User: How can an antibody hold a protein surface where exposed aromatic side chains lie among acidic and basic ones? My target is an HPt domain-containing protein from Paracoccaceae, and the binder is an Fv, numbered sequentially along each chain.

Target: MGNPREAPVIDRERLQELRHEIGEEDFAEVVTMFLDEMRASLQDLRNTPAMAGQDALHGLRGSALNLGFTDFADACTKAEHRAAAGQPVDVVYLDWLFSESVSSVRTDLPATVA

Starting Fv: VH: EVQLQESGPSLVKPSQTLSLTCSVTGDSVTNDLWSWIRKFPGNKLEYMGYISPDGFTYYHPSLKSRISITRDTSKNQHYLQLSSVTTEDTATYYCANNIFDYWGEGTLVTVSA VL: DIVLTQSPATLSVTPGDSVSLSCRASQSVYDKLHWYQQKSHESPRLLIKYASTRESGIPSRFSGSGSGTDFTLSINSVETEDFGMYFCQQLEQSPMTFGGGTKLEIK

Modelled complex:
Amino acid sequence: MGNPREAPVIDRERLQELRHEIGEEDFAEVVTMFLDEMRASLQDLRNTPAMAGQDALHGLRGSALNLGFTDFADACTKAEHRAAAGQPVDVVYLDWLFSESVSSVRTDLPATVA
Amino acid sequence: EVQLQESGPSLVKPSQTLSLTCSVTGDSVTNDLWSWIRKFPGNKLEYMGYISPDGFTYYHPSLKSRISITRDTSKNQHYLQLSSVTTEDTATYYCANNIFDYWGEGTLVTVSA
Amino acid sequence: DIVLTQSPATLSVTPGDSVSLSCRASQSVYDKLHWYQQKSHESPRLLIKYASTRESGIPSRFSGSGSGTDFTLSINSVETEDFGMYFCQQLEQSPMTFGGGTKLEIK
């Protein structure tokens, strides 16, 4: 059997740390702001030549680490290296991994987070 | 050009394990997300799951107790196993990369006594 | 699960007609909706990605529009090779889901 993992690796301790640092009342708003920023950056990447996407990928990595999206952050790092080497960045894969990361933590998030 | 081809038995008995192979040419099995999709009689499509470049697997919740997706990088293949099949698993099975770009030809699997 | 409802289920047209196929999502999928064509005895073929971006090699008579919950695939001047099934797919939320399809057939 290959890799048995069913979902992206999430640093759930980091996500809970964020919740404690910010407080329950503000947690939903802050997470929503991170997710919206990441969605906008991914949309920008769809419209950007691969070699010009390094800043967006770097920012995506930072936001991902704040939410504990460890596998997504690693994918962003690999994509950043590919872009720097003039190689194609698979934005479709990043979109998918982002959606899977959100789904993986859905039960940890307030219901109001989209 | 990436090409995908499904292979495996066309007839499986109830309670057995359905095992299918997807052979990939023109790209490495470690370079993309590889999916299994099935089409039931009546044209209903169901996304079954995937294996990622890093080896993560995702499975549709309704299948998670019966499904396994694996790969063999030395053969450049990925595999679907679906255990404890019933006649409701009769479908045409497709493999796809990233499901947006390339699909295999599909293979009809009939589950029948 | 996000349900995609395609309408009509069947659309009968004469070559040369222009048509619109609808896909409605049970909740917002933003622009993460793709359209596929599947002809008899063939695999699905990606036509439109991200609601409105035509895949390379797809004729310009195909176009997609919409966002959020309401999406449309338009075919201007249907050609005989266009008859078959059309499916929408959402990629916003796991599990990924498909619509029930629209059959485009000759009148």

Reply: It has to cover the nonpolar patches while accommodating the charges around them. Here target V92, Y93 and W96 lie on a helix alongside D95 and E100, with R46 and K78 on other helices and R5 in an N-terminal loop. Every structure, gain, loss and tie discussed here is computed, not measured. Each step is compared with the template, the best design so far.

User: Does VL E92→Y weaken or strengthen the grip?

Reply: It is predicted to weaken it. In CDR-L3, E92 hydrogen-bonds to target S99 through its backbone. Tyrosine could in principle do the same, but the variant has no reliable modelled pose, so the cause is unclear.

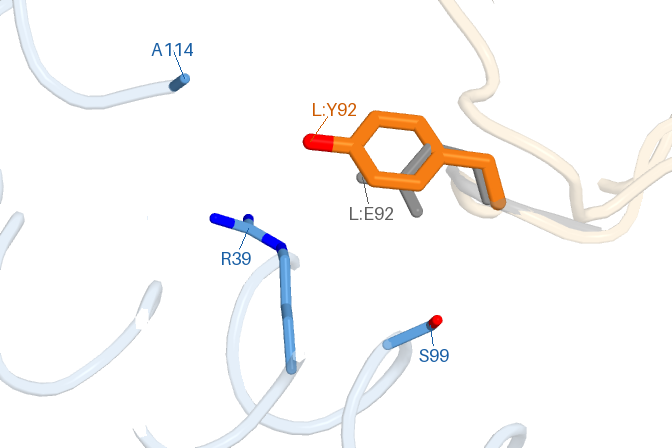
VL E92→Y overlaid on the template's pose near target R39, S99 and A114, with the old side chain gray, the new one orange and target residues blue. Here and below, any dashes link polar atoms that lie close in one sampled model; the text follows the consensus of the predictions, so the two can differ.

User: Does VL D31→S compromise binding?

Reply: Yes, in the prediction. D31 in CDR-L1 forms a salt bridge with target R46. The variant cannot be placed with confidence, plausibly because neutral serine gives up that charge pairing.

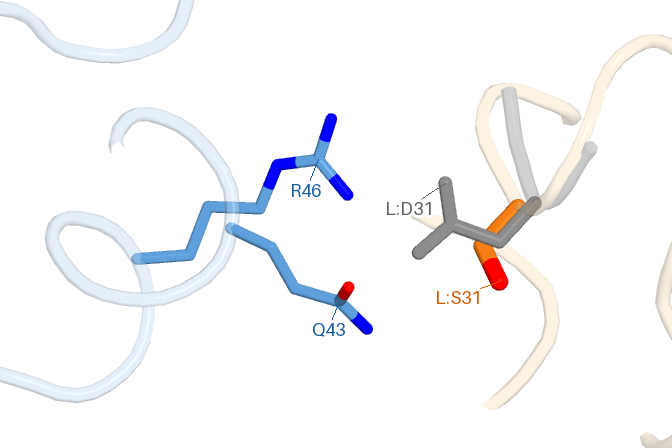
VL D31→S overlaid on the template's pose near target Q43 and R46.

User: Is VH Y58→D an improvement or a regression?

Reply: A predicted regression. This CDR-H2 tyrosine rests against target E100. The new pose is uncertain, but replacing a broad ring with a negative charge beside a glutamate probably invites repulsion.

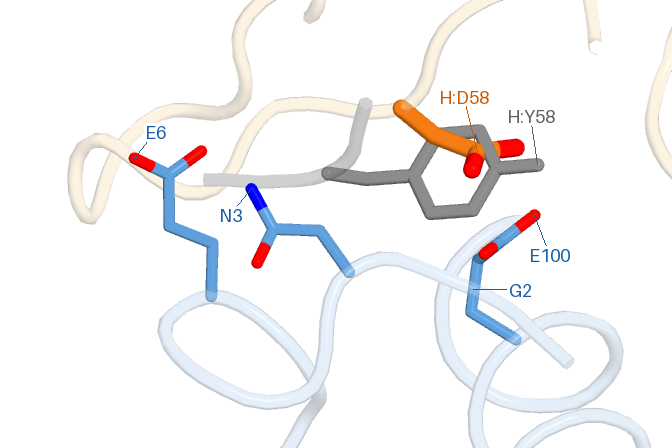
VH Y58→D with target G2, N3, E6 and E100.

User: What would you expect from VH L33→D together with VL Y50→F?

Reply: Probably weaker binding. L33 in CDR-H1 lies against target Y93 and W96, while Y50 in CDR-L2 contacts target R46, V92 and D95, hydrogen-bonding to D95. No dependable pose emerges. Either a charge among the rings or the missing hydroxyl could be responsible.

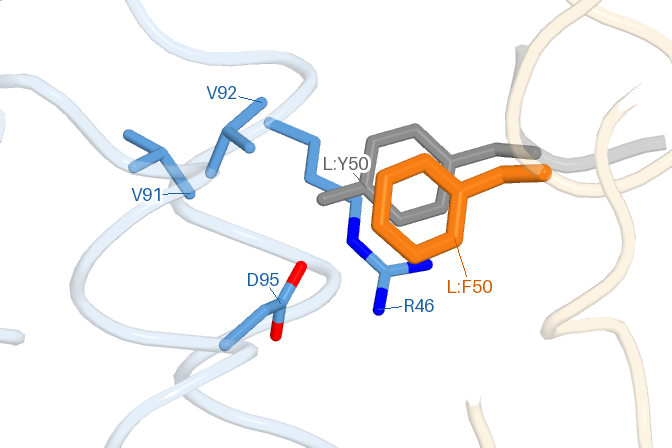
VL Y50→F overlaid on the template's pose near target R46, V91, V92 and D95.

User: How does VH T57→I affect the thermodynamic favourability of binding?

Reply: The computed favourability goes up. T57 in CDR-H2 hydrogen-bonds to the backbone of target R5 through both its hydroxyl and its own backbone. Isoleucine keeps the backbone pairing and adds contact with target P4, whose nonpolar ring likely suits it. VH F56 also reaches target A7, and VL Y30 reaches target R39. I57 joins the template.

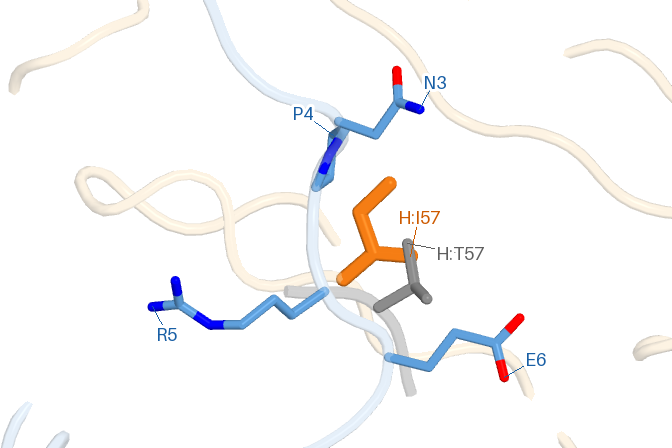
VH T57→I with target N3, P4, R5 and E6.

User: Can I order VH F100→L without worrying about losing binding?

Reply: Predicted binding holds about steady. Neither side chain at this CDR-H3 position makes lasting contact with the target, and the template keeps F100.

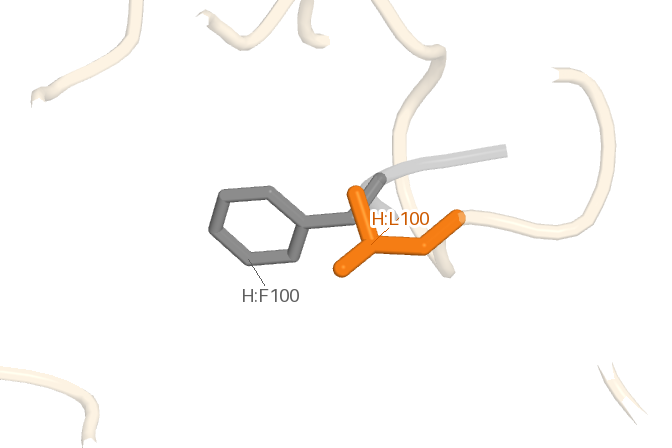
VH F100→L, with no target residue close enough to be drawn.

User: Does VH G55→S loosen or tighten the grip?

Reply: Neither, the modelled grip is essentially unchanged. Both residues pair with target R5 from CDR-H2, backbone to backbone, so the added side chain seems to matter little. G55 stays.

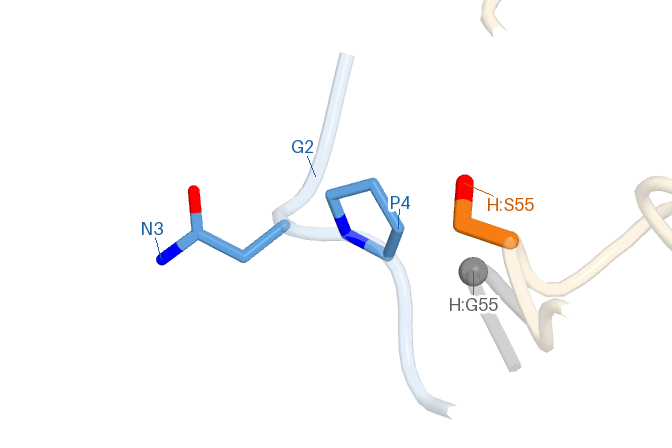
VH G55→S with target G2, N3 and P4.

User: Is binding compromised by VH L33→W?

Reply: Yes, severely, by prediction. Leucine sits against target Y93 and W96, whereas the tryptophan variant finds no trustworthy pose. The indole may be too bulky for that space.

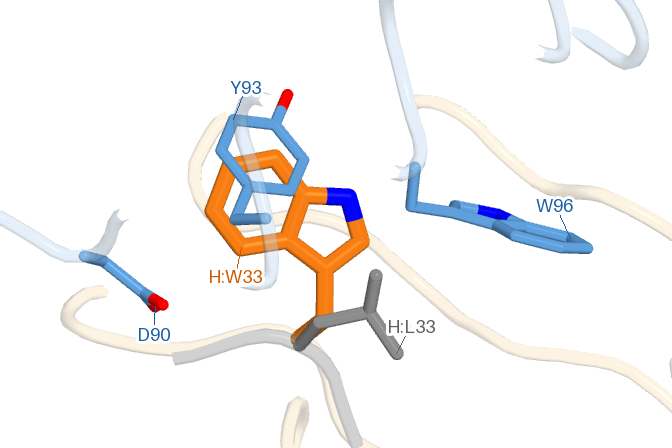
VH L33→W overlaid on the template's pose near target D90, Y93 and W96.

User: Is VH I99→A an advance or a setback?

Reply: A computed setback. I99 in CDR-H3 leans on target V92. The variant's placement is uncertain, but alanine is probably too short to preserve that hydrophobic contact.

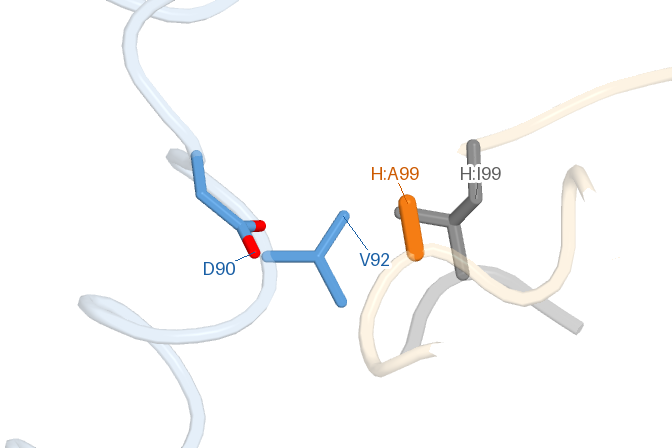
VH I99→A with target D90 and V92.

User: What should VH D32→N with VH D54→E do to binding?

Reply: Probably strengthen it. D32 in CDR-H1 sits near target D90, a like charge, and neutral asparagine only grazes it. In CDR-H2, D54 has a salt bridge with target K78 and a hydrogen bond to Y93. Glutamate loses the bridge but keeps that bond, lies against target D71 and Y93, and adds a backbone hydrogen bond to R5. Some VL contacts fade, including E92 with target S99.

Relieved repulsion or longer reach could explain the gain, but neither substitution is tested alone. Both enter the template.

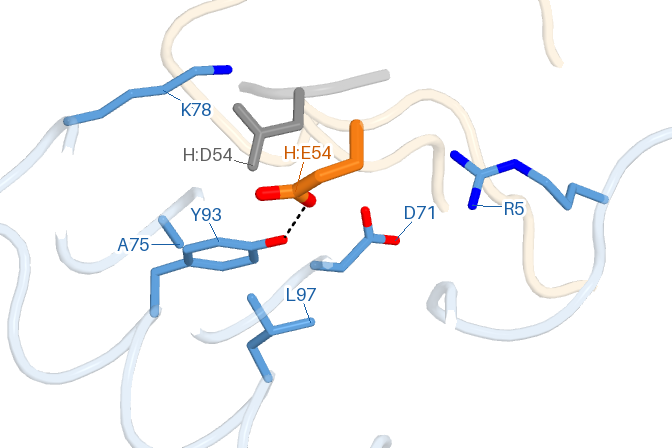
VH D54→E with target R5, D71, A75, K78, Y93 and L97.

User: How does the favourability of binding respond to VL S94→D?

Reply: It falls sharply in the prediction. S94 in CDR-L3 hydrogen-bonds to target E100. Aspartate would set one carboxylate against another, a likely reason, although no reliable pose confirms it.

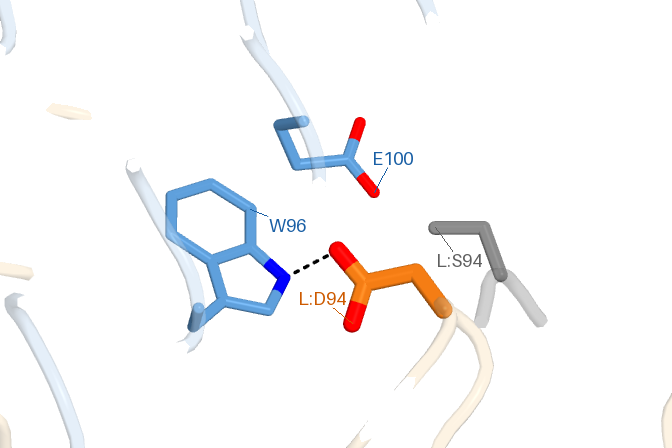
VL S94→D with target W96 and E100.

User: Can I order VL S94→H and expect to keep binding?

Reply: No, predicted binding drops. Histidine touches target W96 but loses the bond to E100. VH Y50 also loses its hydrogen bond to W96, and VH E54 and F56 part from target D71 and L97, respectively. The larger ring may unsettle its neighbours.

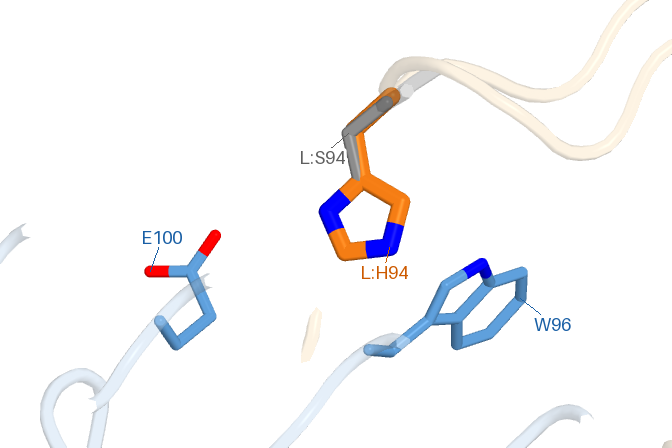
VL S94→H near target W96 and E100, with the template overlaid on the new pose.

User: Does VH Y50→R strengthen or weaken the hold?

Reply: The modelled hold weakens. This CDR-H2 tyrosine both lies against target W96 and hydrogen-bonds to it. Arginine still touches W96 and gains a salt bridge with target E100, but that apparently cannot repay the loss of the ring and its hydrogen bond.

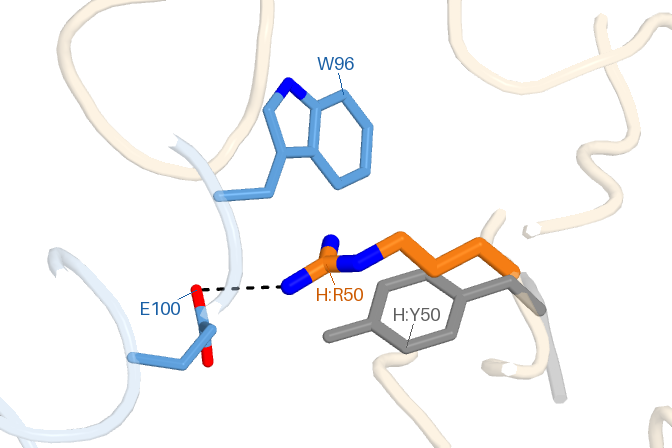
VH Y50→R with target W96 and E100.

User: On the current template, does VH F100→L compromise binding?

Reply: No, it is a large predicted improvement. Phenylalanine has no stable target contact, whereas leucine now meets target V92, a natural aliphatic partner. VH N31 gains a backbone hydrogen bond to target R82, VH Y50 reaches Y93, and VH I51 reaches P4. Meanwhile VH P53 leaves target Y93, and VH E54 leaves R5 and D71.

This substitution was neutral before VH N32 and E54 arrived, so its value seems to depend on that background. L100 is carried forward.

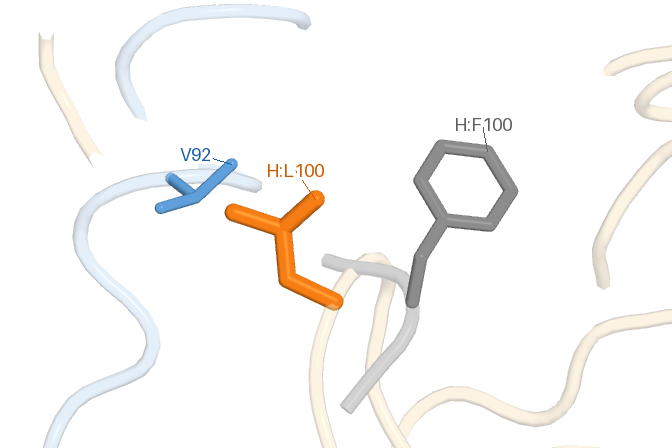
VH F100→L with target V92.

User: Is VL Y50→F with VL L91→F an improvement or a regression?

Reply: A large predicted regression. F50 still touches target R46 and V92 but loses D95 and its hydrogen bond. In CDR-L3, L91 only brushes target V92 and W96, while F91 settles against V92. VH Y50 loses target Y93, though VH E54 gains a salt bridge with K78. The missing hydroxyl is a suspect, but the added bulk could also be at fault.

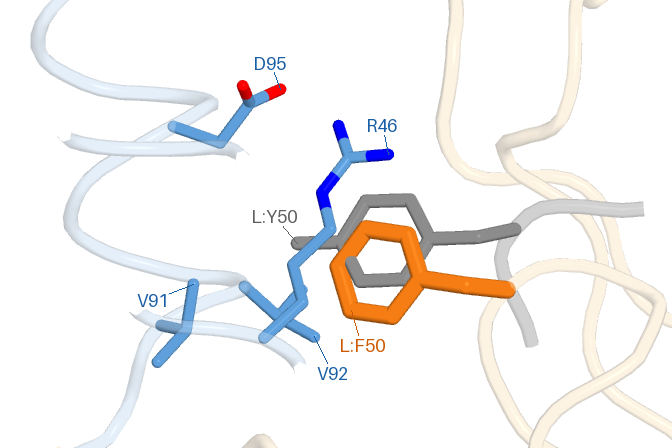
VL Y50→F with target R46, V91, V92 and D95.

User: What do you expect of VH N31→W with VL Q93→M?

Reply: Probably much weaker binding. In CDR-H1, tryptophan lies against target R82 but loses asparagine's backbone hydrogen bond to it. In CDR-L3, glutamine skims target W96, and methionine skims W96 and E100. VH Y50 and S52 lose interactions with target Y93, though VH P53 gains one and VL S94 bonds to target E100. The interface seems to shift, and neither substitution can be singled out.

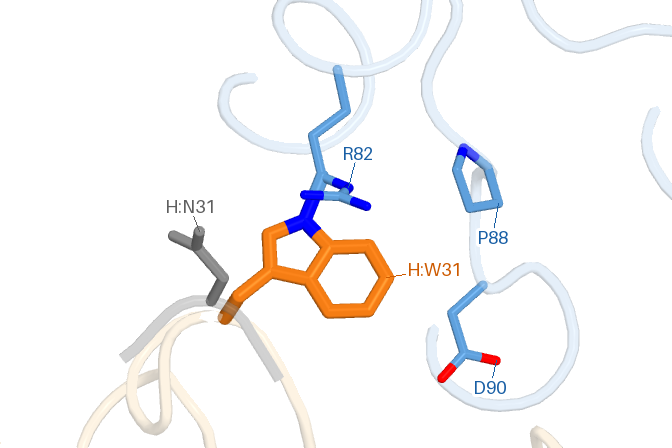
VH N31→W near target R82, P88 and D90, with the template overlaid on the new pose.

User: How does VH Y50→F affect the favourability of binding?

Reply: The computed favourability drops steeply. The ring still meets target Y93 and W96, but the hydrogen bond to W96 is gone. VH I51 and I57 also lose close contacts with the target's N-terminal loop, and VL S94 leaves W96. Since arginine loses the same bond, the hydroxyl probably helps position this region.

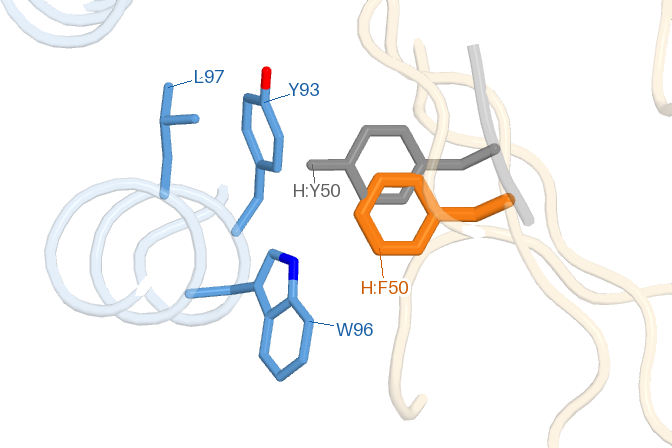
VH Y50→F with target Y93, W96 and L97.

User: Which design comes out best?

Reply: The one carrying VH D32→N, D54→E, T57→I and F100→L, with VL unchanged. Its predicted binding is far better than the start's, and its interface is modelled with confidence.

Final Fv: VH: EVQLQESGPSLVKPSQTLSLTCSVTGDSVTNNLWSWIRKFPGNKLEYMGYISPEGFIYYHPSLKSRISITRDTSKNQHYLQLSSVTTEDTATYYCANNILDYWGEGTLVTVSA VL: DIVLTQSPATLSVTPGDSVSLSCRASQSVYDKLHWYQQKSHESPRLLIKYASTRESGIPSRFSGSGSGTDFTLSINSVETEDFGMYFCQQLEQSPMTFGGGTKLEIK

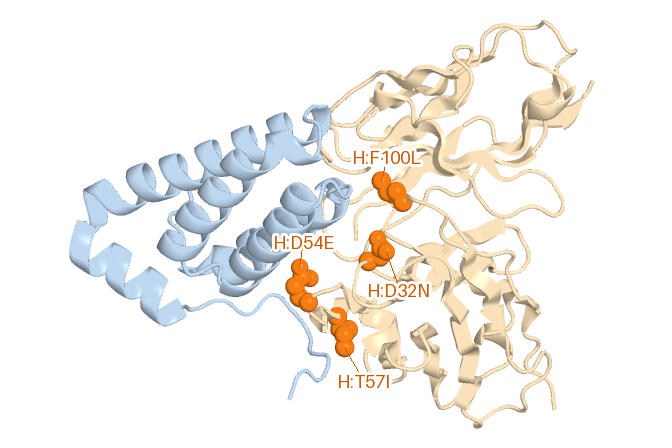
The final complex, with the target pale blue, the binder pale orange and side chains that differ from the start as orange spheres.

User: What does this target want from a binder?

Reply: The predictions favor close, appropriately sized cover for target V92, Y93 and W96: aliphatic side chains at VH 33, 99 and 100, and tyrosine at VH 50 with its hydroxyl intact. At the target's N-terminal loop, they favor backbone pairing with R5 and isoleucine at VH 57 against P4.

Around that core, they favor an acid at VL 31 for target R46, tyrosine at VH 58 and a small serine at VL 94. VH N32 and E54 are supported only as a pair, and the case for VL Y50 bonding to target D95 also rests on paired substitutions.

They disfavor acids near target E100, tryptophan at VH 33, shortening VH 99, and trading the hydrogen bond to target W96 for a salt bridge.